Side-chain chemistry at an antibody interface with ribosomal protein uL18

An exposed phenylalanine on a β-strand is the landmark of this site on the target, the bacterial large ribosomal subunit protein uL18. A second phenylalanine lies nearby, and loops bearing polar and charged residues border the strands. The binder is an antibody Fv.

Target sequence: MFKKVDRKASRQKKQMSIRNKISGTPERPRLSVFRSNTNIFAQLIDDVNGVTLVSASTIDKALKGSIANGGNIEAAKAVGKAIAERAKEKGIDAIVFDRSGYKYTGRVAALADAAREAGLSF

Starting design: VH: QVQLVQSGAEVKKPGASVKVSCKASGYTFTRHAMHWVRQAPGQGLEWMGYIIPYSGKTKYHQNFKDRVTMTRDTSISTAYMELSRLRSDDTAVYYCARNIYGLGVPSAFEYWGQGTTVTVSS VL: DIVMSQSPSSLSASVGDRVTITCKSSQSIYYDDMGVNRLAWYQQKPGKSPKLLIYWASIRASGVPDRFSGSGSGTDFTLTISSLQPEDFATYYCQQTSNGFTFGQGTKLEIK

Co-folded model of the target and the binder:
Amino acid sequence: MFKKVDRKASRQKKQMSIRNKISGTPERPRLSVFRSNTNIFAQLIDDVNGVTLVSASTIDKALKGSIANGGNIEAAKAVGKAIAERAKEKGIDAIVFDRSGYKYTGRVAALADAAREAGLSF
Amino acid sequence: QVQLVQSGAEVKKPGASVKVSCKASGYTFTRHAMHWVRQAPGQGLEWMGYIIPYSGKTKYHQNFKDRVTMTRDTSISTAYMELSRLRSDDTAVYYCARNIYGLGVPSAFEYWGQGTTVTVSS
Amino acid sequence: DIVMSQSPSSLSASVGDRVTITCKSSQSIYYDDMGVNRLAWYQQKPGKSPKLLIYWASIRASGVPDRFSGSGSGTDFTLTISSLQPEDFATYYCQQTSNGFTFGQGTKLEIK
């Protein structure tokens, strides 16, 4: 039958070796996005200290009342705007978007684009 | 595919030390805390602590603080847990575990090692 | 430490039954900035590693059947199995991830 495919594991090992250096810092944290069927979550992560500096989601206190459907493009834009605004309140202007963990399509792209439009540099 | 592969079973005498290894693959080792959890026979799950692989920072549960040391070797994507001054009630299965998302707001342990049985007997 | 108390310690139920297991934390585990409760549910079968079912109180982990659901907020949480299957025989644990990562004592579910 088929030999186990080692190409994906080999590429992931090379990527992990390259990325063993710091990718998110307090000054330029890493934007991490998670989406479920009905909600979208975003965090700005300091990988050095292992903490979240800023977050936003479709079910957080500020956004919950203004979002009818947490799983669509409009909700993703709202979260992207919110995380950018909260980042700027904490003096964070630049971030690193983690593309190796996410497909840059649909809701994830809409979130990132909204964050850029709201003033984050990446 | 994310995998956590632990070292084999150990039999120890009271007063000795044990060091369990957990080799990670399929993800960026430095972007996720590595947790250790144990389970005595017939008992529940007991969280012992974590290590942040990039920095080597640790947090230990108070019950283990004086006897546990968690370390890692980022060049081989391996975490270690060493428990010293072993007692018979340290007999347990020891697991390494990784959260779903990176070093952000803690979520849950989606990936677990297969467990390492440590038996402490005279 | 945030203490997690599960109820009941054990229960028996028949295939097809609706089963609920509760978990209470000694203090709120709600994280206002993301709107999540930092609670997880795990299933563990004898001789196996725990399997994640639910995280952030209500989000089903990948590959977990729809019959498993989580609810609750603040300090009071519930795992529900809407139609019990033979493979659901296991011990169930809740876990808080707010401060430390402490587990409840477990609930043993026996299927008859």
């Amino acid at each position: 039958m088929f030999k186990k495919v080692d190409r994906k594991a080999s590429r992931q090992k090379k990527q992990m070796s390259i990325r063993n250096k710091i990718s998110g810092t307090p000054e330029r944290p890493r934007l991490s996005v998670f989406r479920s069927n009905t909600n979208i979550f975003a965090q700005l992560i300091d990988d050095v200290n292992g903490v979240t500096l800023v977050s936003a989601s479709t079910i957080d206190k500020a956004l919950k009342g203004s979002i009818a459907n947490g799983g669509n493009i409009e909700a993703a834009k709202a979260v992207g705007k919110a995380i950018a605004e909260r980042a700027k309140e904490k003096g964070i202007d630049a971030i690193v978007f983690d593309r190796s963990g996410y497909k840059y399509t649909g809701r994830v792209a809409a979130l990132a684009d909204a964050a850029r439009e709201a003033g984050l540099s990446f | 595919q994310v995998q956590l592969v632990q070292s084999g079973a150990e039999v120890k005498k009271p007063g000795a030390s044990v060091k369990v290894s957990c080799k990670a693959s399929g993800y960026t080792f430095t972007r996720h805390a590595m947790h250790w959890v144990r389970q005595a026979p017939g008992q529940g799950l007991e969280w012992m602590g974590y290590i942040i692989p990039y920095s080597g920072k640790t947090k230990y549960h108070q019950n283990f603080k004086d006897r546990v040391t968690m370390t890692r070797d980022t060049s081989i994507s391996t975490a270690y847990m060493e428990l010293s001054r072993l007692r018979s009630d340290d007999t347990a299965v020891y697991y390494c575990a990784r959260n779903i998302y990176g070093l952000g707001v803690p979520s849950a342990f989606e990936y677990w090692g297969q467990g390492t049985t440590v038996t402490v007997s005279s | 430490d945030i203490v997690m108390s599960q109820s009941p310690s054990s229960l028996s139920a028949s295939v097809g039954d609706r089963v609920t297991i509760t978990c209470k934390s000694s203090q709120s585990i709600y994280y206002d900035d993301m709107g999540v409760n930092r609670l997880a549910w795990y299933q563990q079968k004898p001789g196996k590693s725990p399997k994640l079912l639910i995280y952030w109180a209500s989000i089903r982990a990948s590959g977990v059947p729809d019959r498993f659901s989580g609810s609750g907020s603040g300090t009071d949480f519930t795992l529900t199995i809407s139609s019990l299957q033979p493979e659901d025989f296991a011990t169930y644990y809740c876990q808080q991830t707010s401060n430390g990562f402490t587990f409840g004592q477990g609930t043993k579910l026996e299927i008859k």

Every structure and binding effect here comes from computation, so each is a plausible estimate that has not been measured. Residues are numbered sequentially along each chain, without an antibody numbering scheme.

In the starting design, our first lead, target Phe34 touches heavy-chain Tyr101 and light-chain Tyr55 and Trp56. Target Phe41 meets light-chain Met34, Val36 and Trp56. The heavy chain also covers target Asp47, Val48 and Gly50, and its Arg31 forms a salt bridge with target Asp98.

1. The first variant is heavy-chain L103V + light-chain W56S. Leu103, in CDR-H3, rests against target Asp47 and Gly50, while Trp56, in CDR-L2, touches both target phenylalanines. The pair is predicted to destabilize the complex greatly, and the antibody can no longer be placed reliably. Both side chains shrink, so lost nonpolar contact is a likely cause, but their shares cannot be separated.

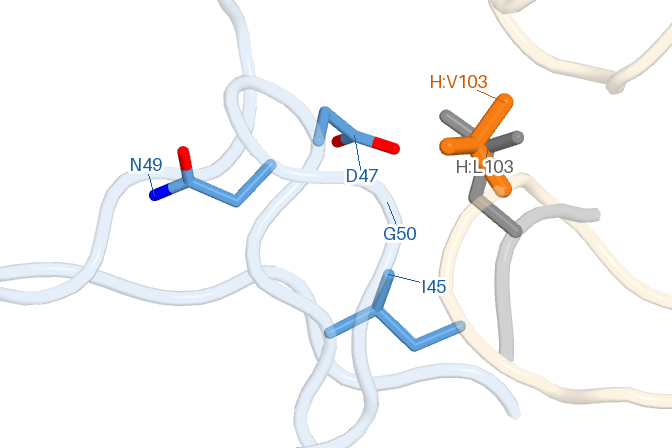
Heavy-chain L103V is laid onto the earlier pose near target Asp47 and Gly50, with the old side chain gray, the new one orange and target residues blue. In every panel, a dashed line is a polar contact in that particular model; the text counts only contacts that most of the models share.

2. Heavy-chain Y54K replaces a CDR-H2 tyrosine that lies against target Val48. The substitution is predicted to be neutral. The lysine only grazes target Asn20, Ser23 and Asp47. Elsewhere, light-chain Asp32 gains a backbone hydrogen bond with target Lys61, and light-chain Tyr55 loses contact with target Phe34. The ring at position 54 appears dispensable, and the lead is unchanged.

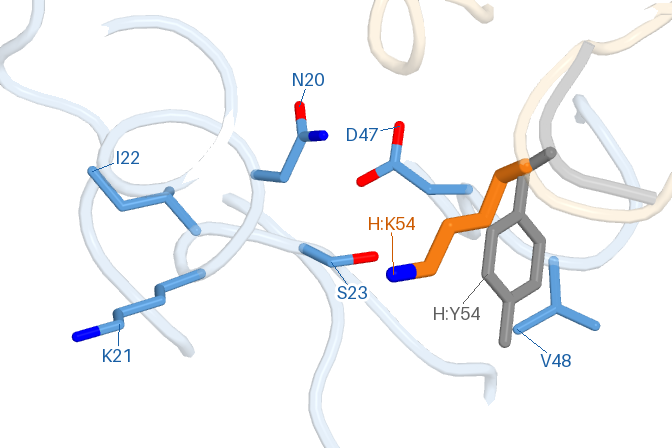
Heavy-chain Y54K is shown with target Asn20, Ser23, Asp47 and Val48.

3. Heavy-chain G26Q adds a side chain to a CDR-H1 glycine that has no consistent contact with the target. Computed binding stays about level. The glutamine finds no steady partner either, which suggests that the position lies outside the working interface.

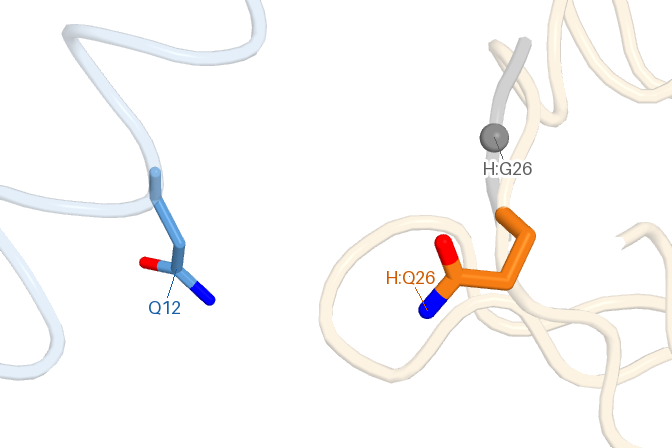
Heavy-chain G26Q is shown with target Gln12.

4. Light-chain M34L alters a CDR-L1 methionine that sits against target Phe41, Gln43 and Ser55, with a backbone hydrogen bond to target Ser57. The variant comes out even with the current lead in the prediction and is not adopted. Leucine preserves all these contacts, although light-chain Trp56 loses its contact with target Phe34. Either medium-sized hydrophobic side chain seems to fill the space.

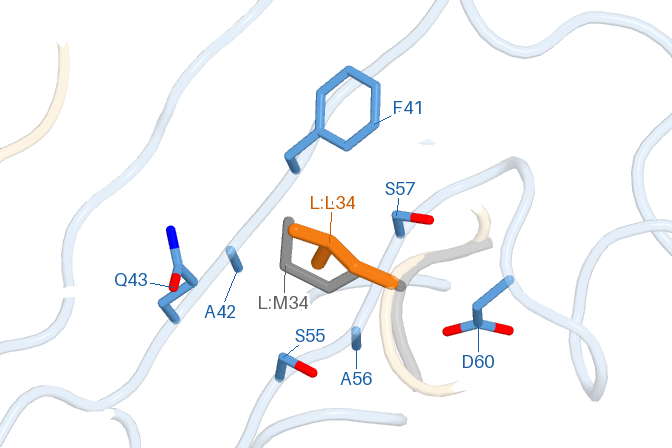
Light-chain M34L is shown with target Phe41, Gln43, Ser55 and Ser57.

5. Heavy-chain Y54F removes the hydroxyl from the tyrosine beside target Val48. The predicted effect is neutral, so tyrosine stays. Phenylalanine contacts target Ser23 as well as Val48. Together with the lysine variant, this suggests a tolerant position where an added contact need not bring a benefit.

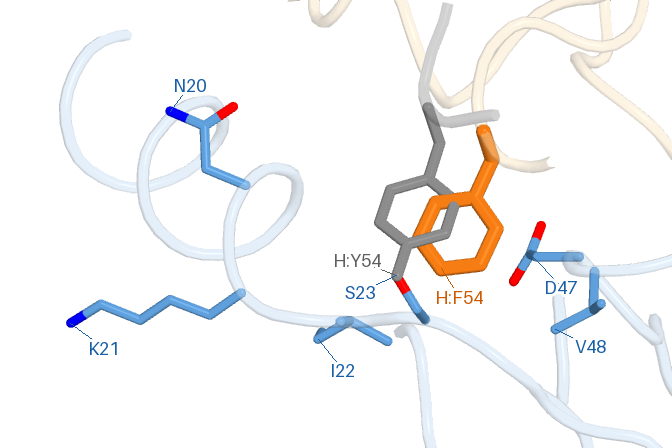
Heavy-chain Y54F is shown with target Ser23 and Val48.

6. Light-chain G35F puts a ring on a CDR-L1 glycine that just brushes target Ser57, Ile59 and Asp60. Computed binding goes down sharply, and the modelled arrangement is too uncertain to assign contacts. There may be no room for a ring so near the target loop, or CDR-L1 may need a backbone shape that glycine adopts most easily.

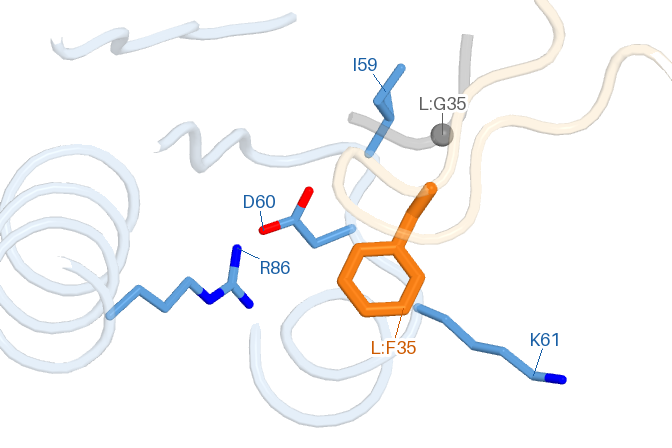
Light-chain G35F is shown with target Ile59, Asp60, Lys61 and Arg86.

7. Heavy-chain G26I + light-chain G35W changes two glycines, the first without a steady target contact and the second skimming target Ser57, Ile59 and Asp60. This variant comes out far behind in the prediction, with no dependable binding geometry. Suspicion falls on the tryptophan, since position 26 accepts glutamine whereas a ring at 35 is costly alone. Isoleucine is not tested separately, however.

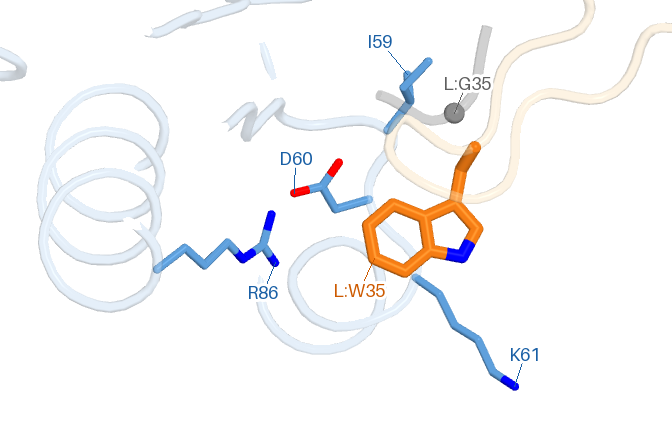
Light-chain G35W is shown with target Ile59, Asp60, Lys61 and Arg86.

8. Heavy-chain L103K places a positive charge where leucine touches target Asp47 and Gly50. It is predicted to be strongly deleterious. No trustworthy arrangement emerges, so nothing supports the salt bridge one might imagine with Asp47. The position probably needs nonpolar bulk, because partly burying a lysine strips water from its charge, a cost that a nearby carboxylate may not repay.

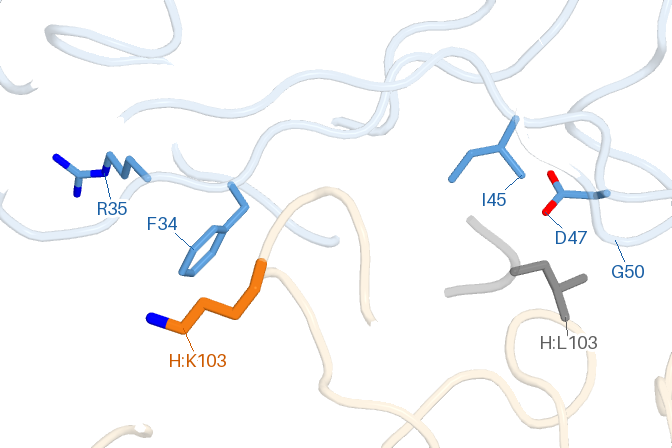
Heavy-chain L103K is laid onto the earlier pose near target Phe34, Ile45, Asp47 and Gly50.

9. Heavy-chain Y101F + L103R alters two CDR-H3 residues, the tyrosine against target Phe34 and the leucine against target Asp47 and Gly50. Computed binding goes down, and the antibody's placement is again uncertain. A charge at 103 is a plausible cause, as with lysine, but the missing hydroxyl could also matter.

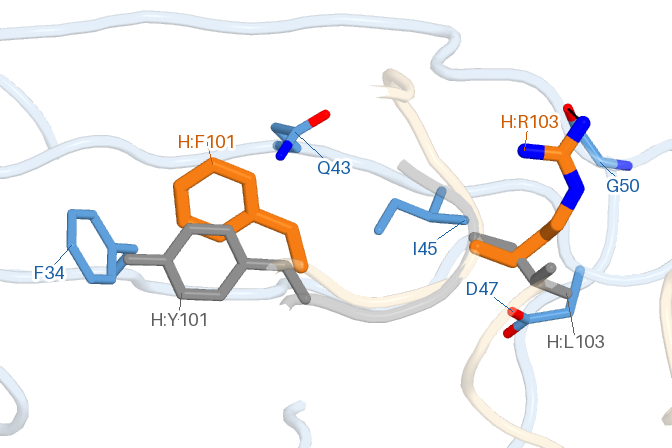
Heavy-chain Y101F + L103R is shown with target Phe34, Gln43, Asp47 and Gly50.

10. Light-chain V36E exchanges a CDR-L1 valine that leans on target Phe41 for glutamate. This is predicted to destabilize the complex severely, leaving no reliable contacts to inspect. A carboxylate is presumably a poor partner for a nonpolar ring. The starting design remains the current lead.

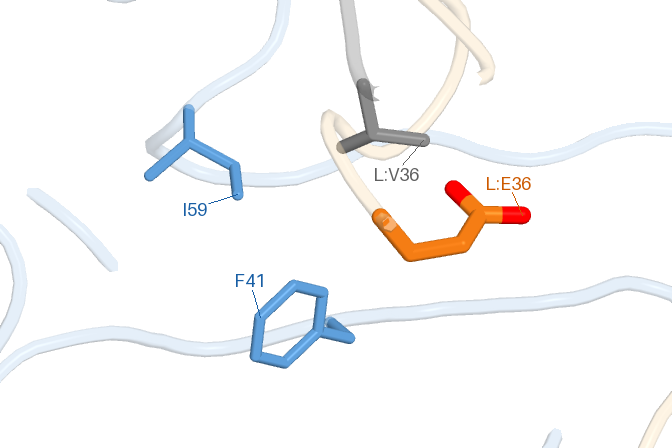
Light-chain V36E is shown with target Phe41 and Ile59.

11. Light-chain I59F replaces a CDR-L2 isoleucine that scarcely reaches target Phe41. The variant comes out ahead in the prediction and becomes the current lead. The new ring settles against Phe41, and light-chain Asp32 gains a backbone-to-backbone hydrogen bond with target Lys61. The longer, flat side chain probably closes a gap beside the target's aromatic patch.

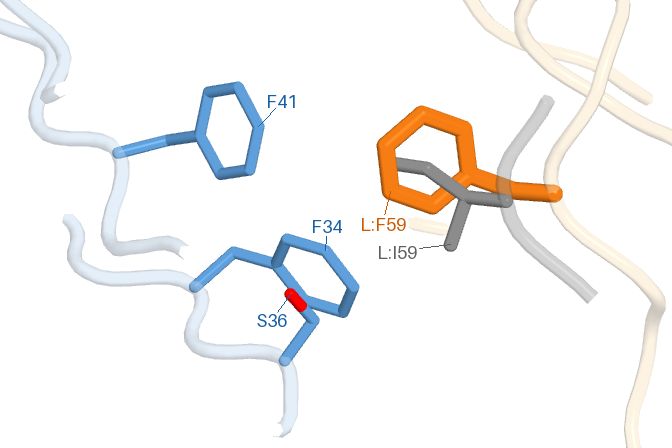
Light-chain I59F is shown with target Phe34, Ser36 and Phe41.

12. Heavy-chain S55N + light-chain D33H is built on the I59F lead. There the CDR-H2 serine touches target Val48 and hydrogen-bonds to its backbone, while the CDR-L1 aspartate makes a backbone hydrogen bond to target Ser55. The combination is predicted to be highly deleterious and is dropped. Both hydrogen bonds survive, but the asparagine no longer nestles against Val48, and heavy-chain Tyr54 loses a contact with target Ser23. These modest changes do not readily explain so large an effect, and neither substitution can be singled out.

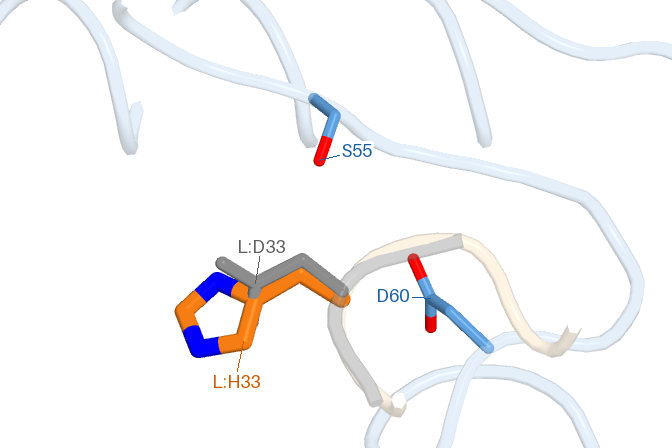
Light-chain D33H is shown with target Ser55 and Asp60.

13. Light-chain D33G + M34L changes the aspartate whose backbone bonds to target Ser55 and the methionine lying against target Phe41, Gln43 and Ser55. Computed binding goes up, and both substitutions join I59F in the current lead. The contacts at both positions are unchanged and so offer no explanation. Since M34L alone is neutral in the starting design, glycine is the likelier contributor, perhaps by relaxing the loop or removing a charge near target Asp60. The two could also act together.

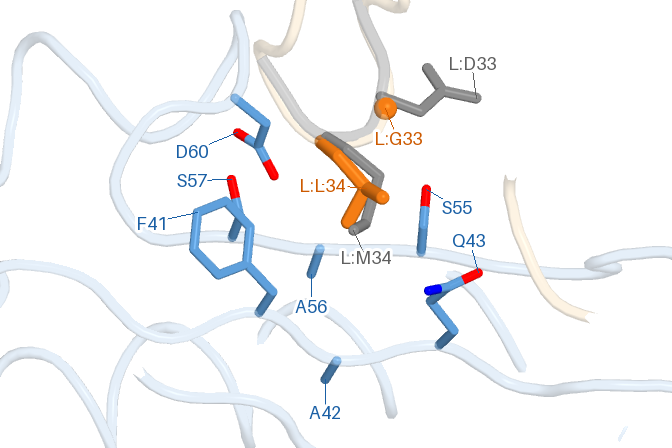
Light-chain D33G + M34L is shown with target Phe41, Gln43, Ser55, Ser57 and Asp60.

14. Light-chain Y55F removes the hydroxyl from a framework tyrosine next to CDR-L2. It touches target Phe34 in the starting design but has no steady contact in the current lead. The substitution is predicted to be beneficial and is kept. Phenylalanine rests against Phe34, and light-chain Phe59 gains contact with target Ser36. Without a hydroxyl to satisfy, the ring may fit more easily among nonpolar neighbors.

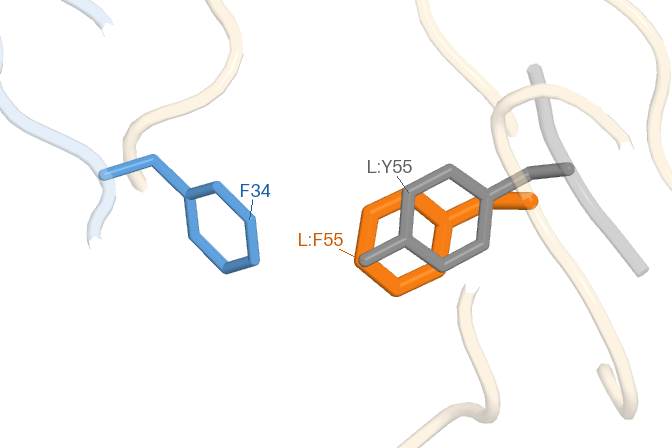
Light-chain Y55F is shown with target Phe34.

The best design overall carries light-chain D33G + M34L + Y55F + I59F. It comes out far ahead of the starting design in the prediction, with a confidently modelled interface.

Final design: VH: QVQLVQSGAEVKKPGASVKVSCKASGYTFTRHAMHWVRQAPGQGLEWMGYIIPYSGKTKYHQNFKDRVTMTRDTSISTAYMELSRLRSDDTAVYYCARNIYGLGVPSAFEYWGQGTTVTVSS VL: DIVMSQSPSSLSASVGDRVTITCKSSQSIYYDGLGVNRLAWYQQKPGKSPKLLIFWASFRASGVPDRFSGSGSGTDFTLTISSLQPEDFATYYCQQTSNGFTFGQGTKLEIK

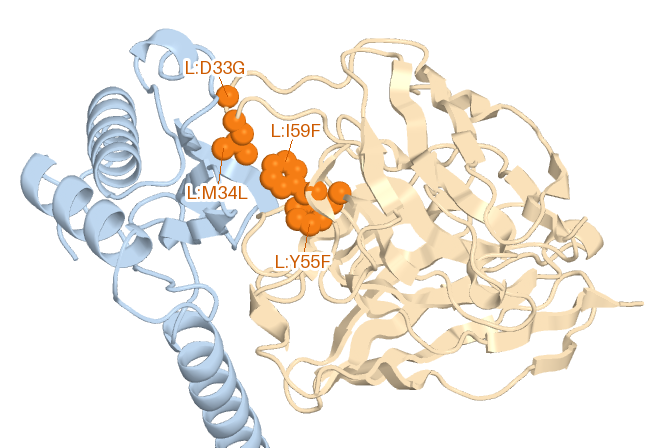
The whole final complex is shown with the target pale blue, the binder pale orange and the side chains that differ from the start as orange spheres.

What does this target want from a binder? The predictions favor a nonpolar, largely aromatic cover over target Phe34 and Phe41. Light-chain Phe55, Trp56 and Phe59 supply the rings, supported by Val36 and by leucine or methionine at 34. In the same chain, glycine is favored at 35 and, alongside Leu34, at 33, where CDR-L1 uses its backbone to bond with target Ser55, Ser57 and Lys61.

On the heavy chain, the predictions favor leucine at 103, which in the final model lies against target Phe34 and makes a backbone hydrogen bond to target Gln43. Heavy-chain Arg31 and Tyr101 provide polar partners for target Asp98, as heavy-chain Ser55 and Lys57 do for target Val48 and Asn49, though no variant isolates their contributions. Heavy-chain positions 26 and 54 appear tolerant. The predictions argue against charges at heavy-chain 103 or light-chain 36, bulky rings at light-chain 35, and the combinations heavy-chain L103V + light-chain W56S and heavy-chain S55N + light-chain D33H.